Reshaping a minibinder against an Oceanospirillales response regulator

The surface this binder covers on its target, a response regulator from Oceanospirillales, is a largely hydrophobic helix face bordered by a strand with acidic side chains and a nearby arginine. The binder is an 81-residue helical miniprotein. Plausible as they may look, the structures and binding effects described here are all computed, and none has been measured.

Target sequence: MSTKAESCVFLLENDKDIMDSVNQLCEEQGEVDLHCFSSWEELQTSLTNRSPRCLILSQENSSQSMVKRITDITRTYATIPVIVLGLQQDLMGAVASIQAGAIDYIEKPSFAGRLAQHIAALAS

Starting binder sequence: SEYMDRLRRAAERAKGGKRDERLNDLIERVPEELEDEVKGVEGDEEYERIMRRIIDAVEEGDIRAFADALMELLEFLERNQ

Predicted complex (target, then binder):
Amino acid sequence: MSTKAESCVFLLENDKDIMDSVNQLCEEQGEVDLHCFSSWEELQTSLTNRSPRCLILSQENSSQSMVKRITDITRTYATIPVIVLGLQQDLMGAVASIQAGAIDYIEKPSFAGRLAQHIAALAS
Amino acid sequence: SEYMDRLRRAAERAKGGKRDERLNDLIERVPEELEDEVKGVEGDEEYERIMRRIIDAVEEGDIRAFADALMELLEFLERNQ
Repeated sequence: MSTKAESCVFLLENDKDIMDSVNQLCEEQGEVDLHCFSSWEELQTSLTNRSPRCLILSQENSSQSMVKRITDITRTYATIPVIVLGLQQDLMGAVASIQAGAIDYIEKPSFAGRLAQHIAALAS
Repeated sequence: SEYMDRLRRAAERAKGGKRDERLNDLIERVPEELEDEVKGVEGDEEYERIMRRIIDAVEEGDIRAFADALMELLEFLERNQ
């Protein structure tokens, strides 16, 4: 038996502190379930079975892999908004992410306020 | 520099309206992060063409055109180290 009424958000991240911070934002919103993935491949597989309300991609080092991932998502799942949690002082990474189709690029580690605004918009 | 000053003026005019916050953030970062880097290429025709495209995109409020032109500037600056 399943209940329809819940929103879910996918997060690609390996850092537990970041995962916990994002989860807390989702819990504060109340009706948003967070699904965390440490593997791009597992996240892609899950996208074939579920449609999250948004996808949060956390950048670890190279902007090249992030741009490709954003491009792949926007080509395959055009309706899923993509948000990047990016590196500080990476103007090229920020520009490239927007070019690829991300709706926002938010610098780590101080992302909570801006990300909370996006999560709140999902509940309304 | 002359083109950075023109960009600042275009950005100030854009602030007078309600605009996409992402575009405003990116516009403000250009002179803050790049002004010293462009001093070595002042007068270069390719630099000036790219900067005119950036300024035009800011004046039109076109985030995709702005991102495209800004990426071109960043790639140009890497080539001219």

In the starting model, the binder's fifth helix lies against the target helix. Binder A67, L70, M71 and L74 share a patch made of target L91, M92, V95, A96 and Q99, and binder D68 hydrogen-bonds to Q99. Binder R29 and L34, from the third helix, also lean on L91. Along the polar border, binder R22 reaches target I103 and D104, while D25 and R29 form salt bridges with target R114 and E107, respectively. Every replacement below is in the binder, and each mutant is compared with the parent sequence, meaning the best design up to that point.

1. What G17S+D68N produces is essentially unaltered predicted binding. Binder position 17 lies in a loop and makes no steady contact as glycine or serine. At 68, asparagine keeps aspartate's hydrogen bond to target Q99, and neighbouring A67 picks up target I98. An amide of the same size seems able to do the carboxylate's job, so the charge is probably dispensable. The parent sequence stays.

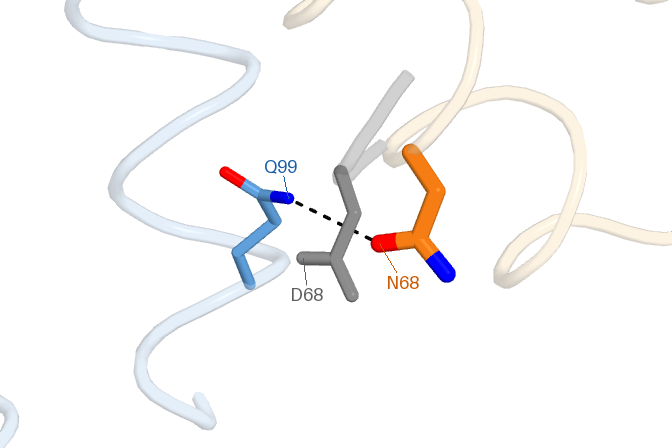
D68N beside target Q99, with the old side chain in gray, the new one in orange and target residues in blue, as in all the close-ups. These views use one predicted model apiece and draw its polar contacts as dashes; the description keeps to bonds found in a majority of the models.

2. Relative to the parent sequence, D68Y is predicted to make a poorer binder, and it is dropped. The mutant cannot be placed reliably on the target, so there are no new contacts to read. My inference is that a bulky ring cannot meet target Q99 at the short range that suits aspartate or asparagine.

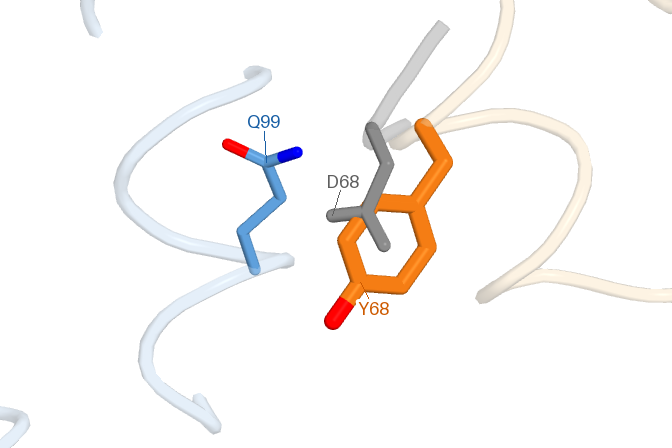
D68Y and target Q99.

3. For R22K+L74N, the computed verdict on binding is neutral. Lysine, in the binder's second helix, preserves arginine's hydrogen bond to the backbone of target I103 and its packing against I103 and D104, and adds I98. Asparagine at 74 still touches target M92 but gives up L91, as does binder R29. Both replacements may be harmless, or a gain may offset a loss. Neither is kept.

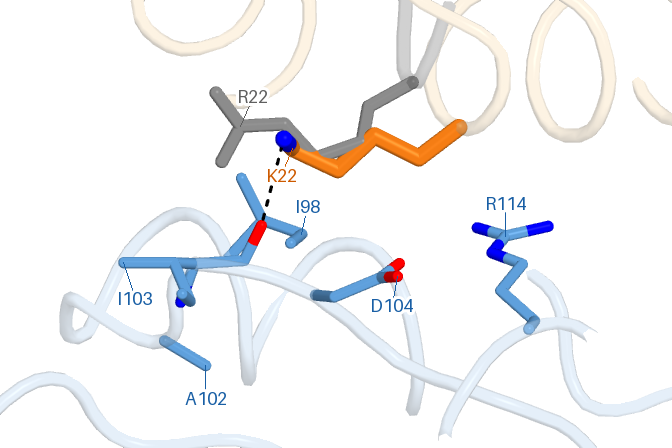
R22K among target I98, A102, I103, D104 and R114.

4. Should M71L be made, recognition of the target is expected to deteriorate. Binder M71 sits in the middle of the patch, spanning target M92, V95, A96 and Q99, and the leucine mutant yields no dependable model of the complex. Leucine is comparably hydrophobic, so shape is the likely issue: a shorter, branched side chain may not follow the surface as flexible methionine does. M71 stays.

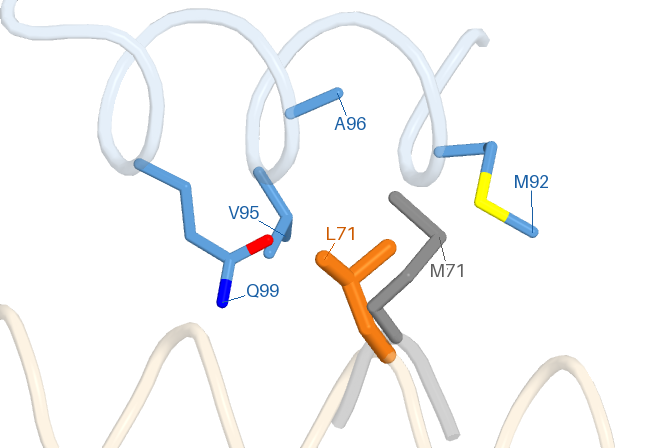
M71L against target M92, V95, A96 and Q99.

5. Introduced into this binder, L74M has no appreciable effect on predicted binding. Methionine covers target L91 and M92 just as leucine does. Elsewhere, binder A67 gains target I98, while R22 loses its packing on I103 and R29 its packing on L91. Position 74 appears less particular than 71 about the difference between these two side chains. Leucine is retained.

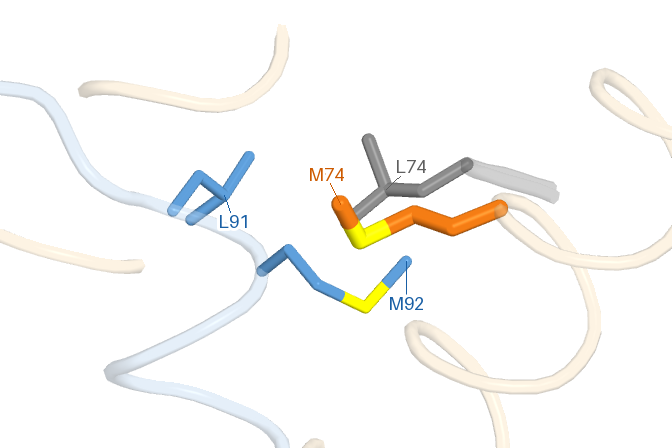
L74M next to target L91 and M92.

6. I63F+E78R leaves modelled binding about where it was. The replacements flank the contact stretch of the fifth helix. Phenylalanine rests properly on target I98, which isoleucine only grazes, and arginine at 78 brushes target M92 as lightly as glutamate does. The added hydrophobic contact brings no net benefit in this pairing, and the parent sequence stands.

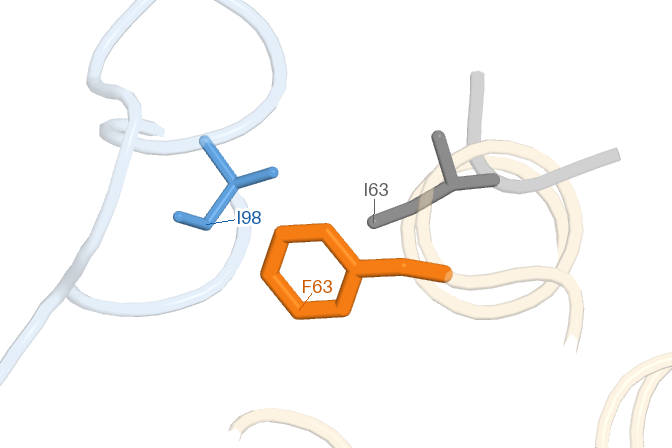
I63F and target I98.

7. Compared with the parent sequence, A67H is predicted to make a much poorer binder. Alanine tucks its methyl group against target Q99, and with histidine the binding mode becomes uncertain. The helices probably approach too closely here to admit a ring, particularly a polar one beside target V95 and I98. The mutant is discarded.

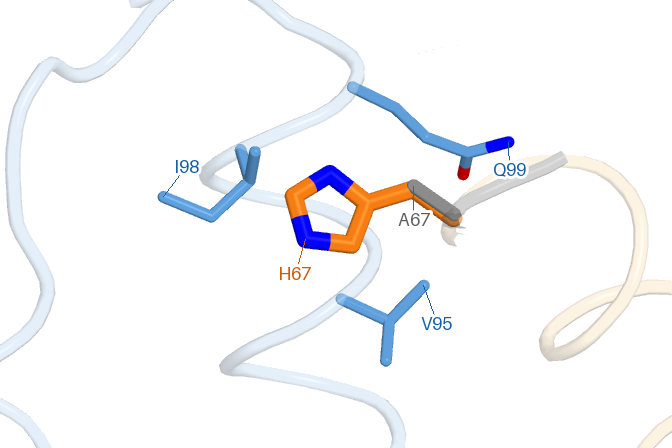
A67H, superimposed on the parent's pose, with target V95, I98 and Q99.

8. The predicted verdict on A67W is unfavorable, and alanine stays. Here too the snug contact with target Q99 gives way to a complex that cannot be modelled with confidence. Tryptophan is larger than histidine yet costs less, so volume cannot be the whole story, and its greater hydrophobicity may compensate in part. Both results suggest that this position should be small.

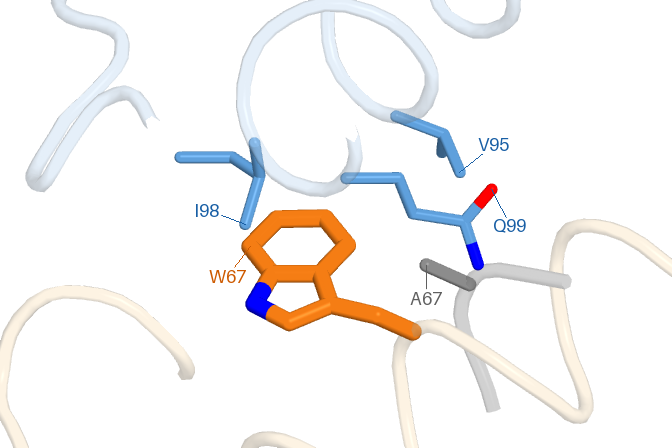
A67W facing target V95, I98 and Q99.

9. With D25L, recognition of the target is predicted to decline. Aspartate, in the binder's third helix, pairs with target R114, whereas the leucine mutant has no well-defined placement. Leucine cannot make that salt bridge, and it also puts a greasy group by a charged border. Either could matter, as could an effect on the binder's own helix. D25 is kept.

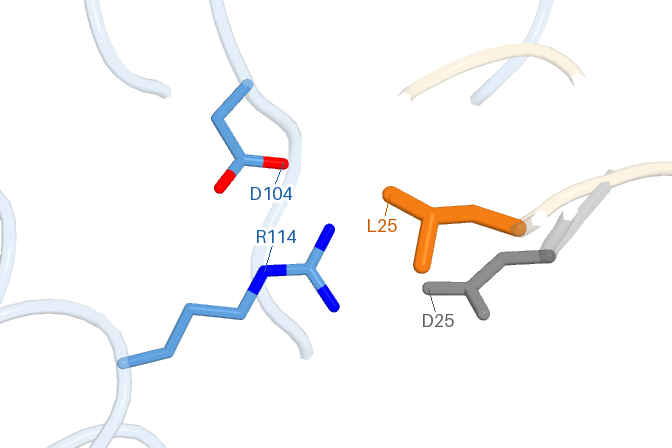
D25L, superimposed on the parent's pose, with target D104 and R114.

10. Putting I63M into the binder makes little difference to computed binding. Methionine, like isoleucine, only skims target I98. Binder A67 gains contact with I98 and R29 loses it with L91. Taken with the phenylalanine mutant, this suggests that 63 accepts various hydrophobic side chains without rewarding either alternative. The parent sequence is unchanged.

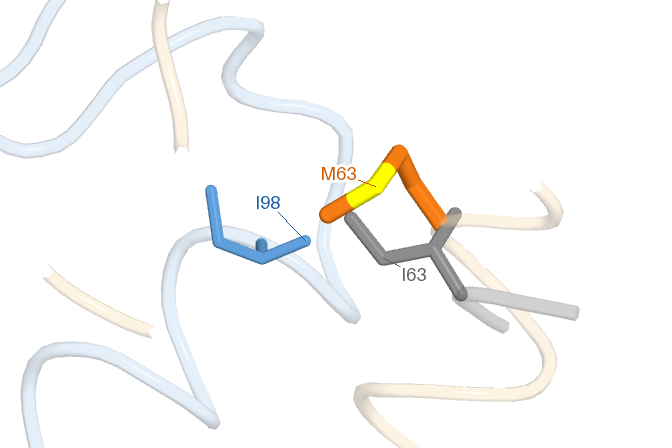
I63M near target I98.

11. R22K+D68E produces weaker predicted binding and is set aside. No trustworthy pose remains, so we cannot tell what becomes of the bonds from binder 22 to target I103 and from 68 to Q99. Lysine was tolerated in mutant 3, which casts suspicion on glutamate, whose extra methylene may overshoot Q99. Neither replacement is tested alone, however, so that remains an inference.

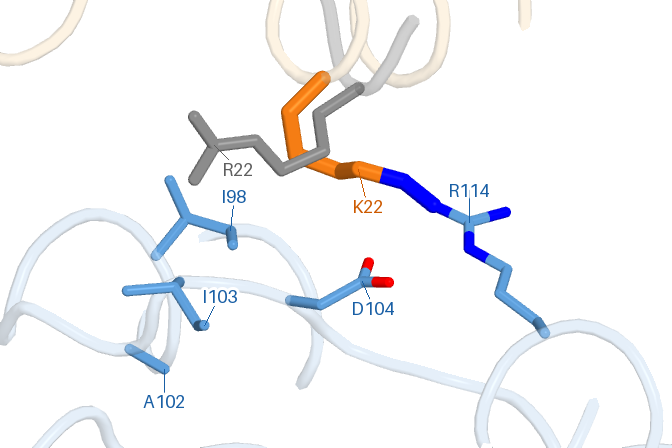
R22K with target I98, A102, I103, D104 and R114.

12. Against the parent sequence, E78N is predicted to make a better binder, and it is carried forward. Glutamate just brushes target M92, and asparagine has no steady contact at all. The gains appear farther along the same helix, where binder R64 now hydrogen-bonds to the backbone of target Q99 and A67 packs against I98. A shorter, uncharged side chain may let the helix settle differently, since arginine here, alongside I63F, brought no gain. The local contacts alone do not explain the result.

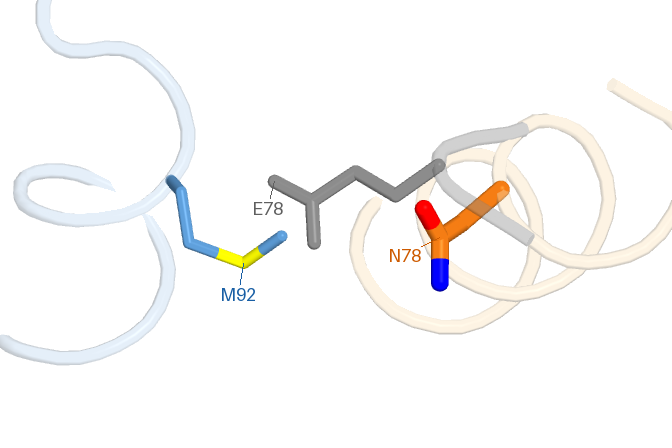
E78N and target M92.

13. For N24T, the computed verdict is favorable, and it joins E78N in the parent sequence. Asparagine in this binder loop has no steady partner, while threonine lightly touches target D104, Y105 and R114. Meanwhile binder R22 loses its hydrogen bond to I103 and its packing on D104, and the salt bridge from D25 to R114 disappears. Such faint new contacts hardly account for an improvement, though branched threonine may favor a different loop conformation. The salt bridge is evidently not essential in this background, which cautions against blaming its loss alone for D25L.

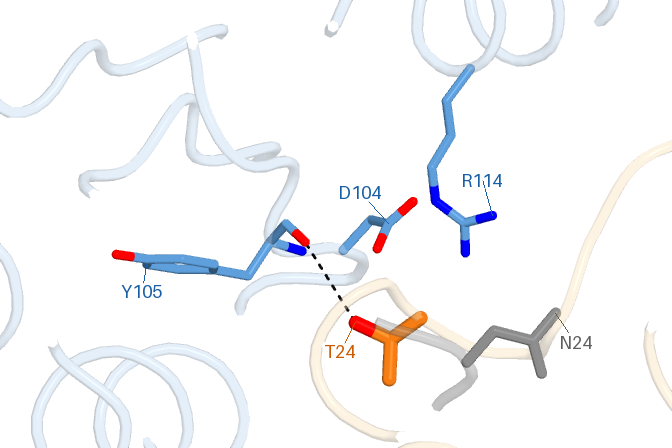
N24T beside target D104, Y105 and R114.

14. Should E60R+L70A be made, recognition is expected to improve, and both replacements are adopted. Position 60, in the binder's fourth helix, has no steady contact before or after. Leucine 70 touches target L91 and V95 in the current parent, and alanine keeps only V95. The third helix gains contacts, with binder V30 on target L91 and E33 on Q89. Trimming the leucine may make room for that helix, but the charge reversal could act on the fold or at long range, so the credit belongs to the pair.

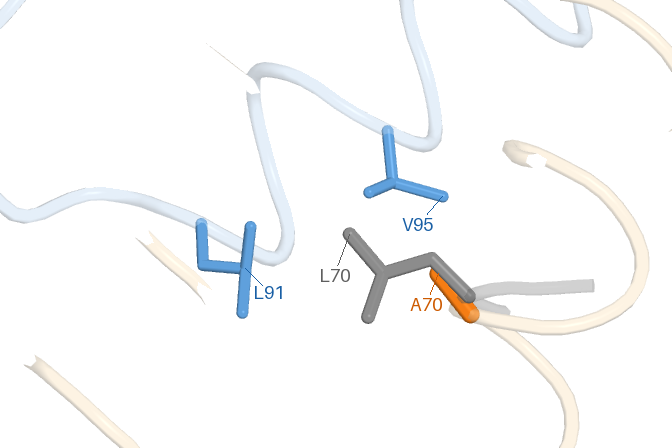
L70A with target L91 and V95.

15. Introduced at this stage, L74V impairs predicted binding and is not kept. Valine holds on to target M92 but loses L91, and binder A70 slips off V95, although R29 regains L91. Asparagine at 74 also lost L91 without a net penalty, so that contact cannot be the entire explanation. That mutant carried R22K and still had L70, however. Reach at 74 may matter more once 70 is small, and beta-branched valine is also a poor fit for a helix.

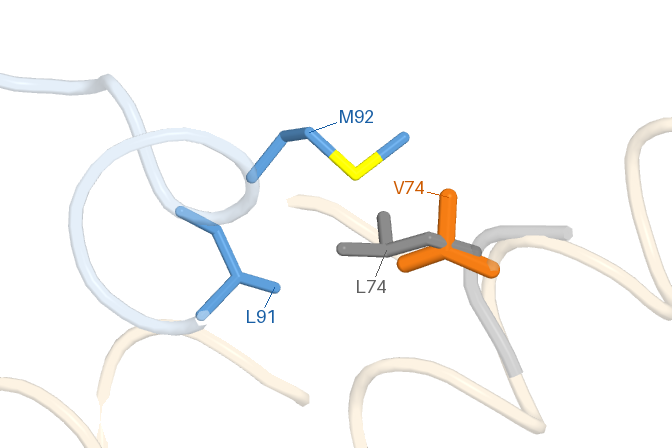
L74V against target L91 and M92.

16. What R22D produces is tighter predicted binding, and it enters the parent sequence. By now arginine only grazes target D104 and R114, and aspartate makes no steady contact. Binder T24 gains a hydrogen bond to D104 and A67 packs against Q99 again, while E33 loses Q89. Lysine, tried only in pairs and on the starting design, preserved length and charge. Giving up both may free the loop to approach D104 and ease repulsion from R114.

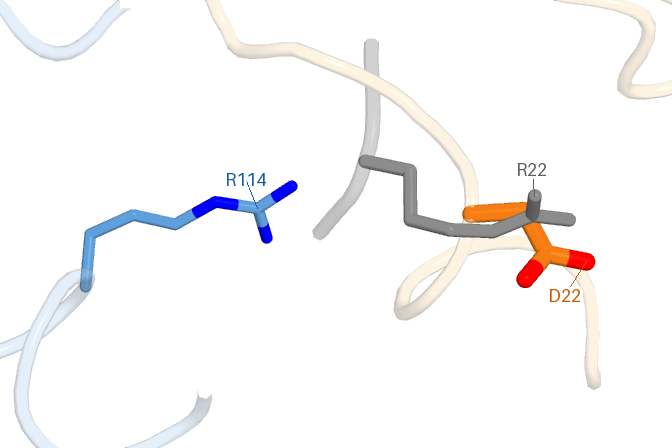
R22D and target R114.

The best design overall carries R22D+N24T+E60R+L70A+E78N, and its predicted binding is far better than that of the starting design.

Final binder sequence: SEYMDRLRRAAERAKGGKRDEDLTDLIERVPEELEDEVKGVEGDEEYERIMRRIIDAVERGDIRAFADAAMELLEFLNRNQ

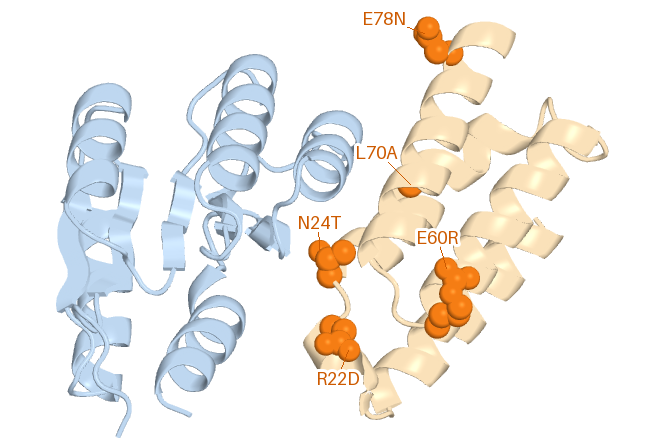
The whole final complex, with the target in pale blue, the binder in pale orange and the side chains that differ from the start as orange spheres.

The final complex is modelled with confidence, and what the predictions favor is a close-fitting fifth helix on the target's hydrophobic face. They favor methionine at binder 71 across target M92, V95, A96 and Q99, alanine at 67 against I98 and Q99, and a short polar residue at 68 to hydrogen-bond with Q99. Leucine at 74 covers L91 and M92, with methionine equivalent in the starting design, and alanine at 70, adopted together with R60, meets V95. Hydrophobic I63 lies on target I98 and I103, while R64 bonds to the backbone of G101 and A102.

Beside that helix, binder L26 packs on target A94 and Y105, and E33 and L34 rest on L91. The charged border is met with polar groups: the backbone of binder L23 bonds to target R114, T24 to D104, and R29 pairs with E107. At 22 and 78, the predictions favor short polar side chains that make no steady contact. They argue against rings at 67 or 68, leucine at 71 or 25, valine at 74 and, less certainly, glutamate at 68.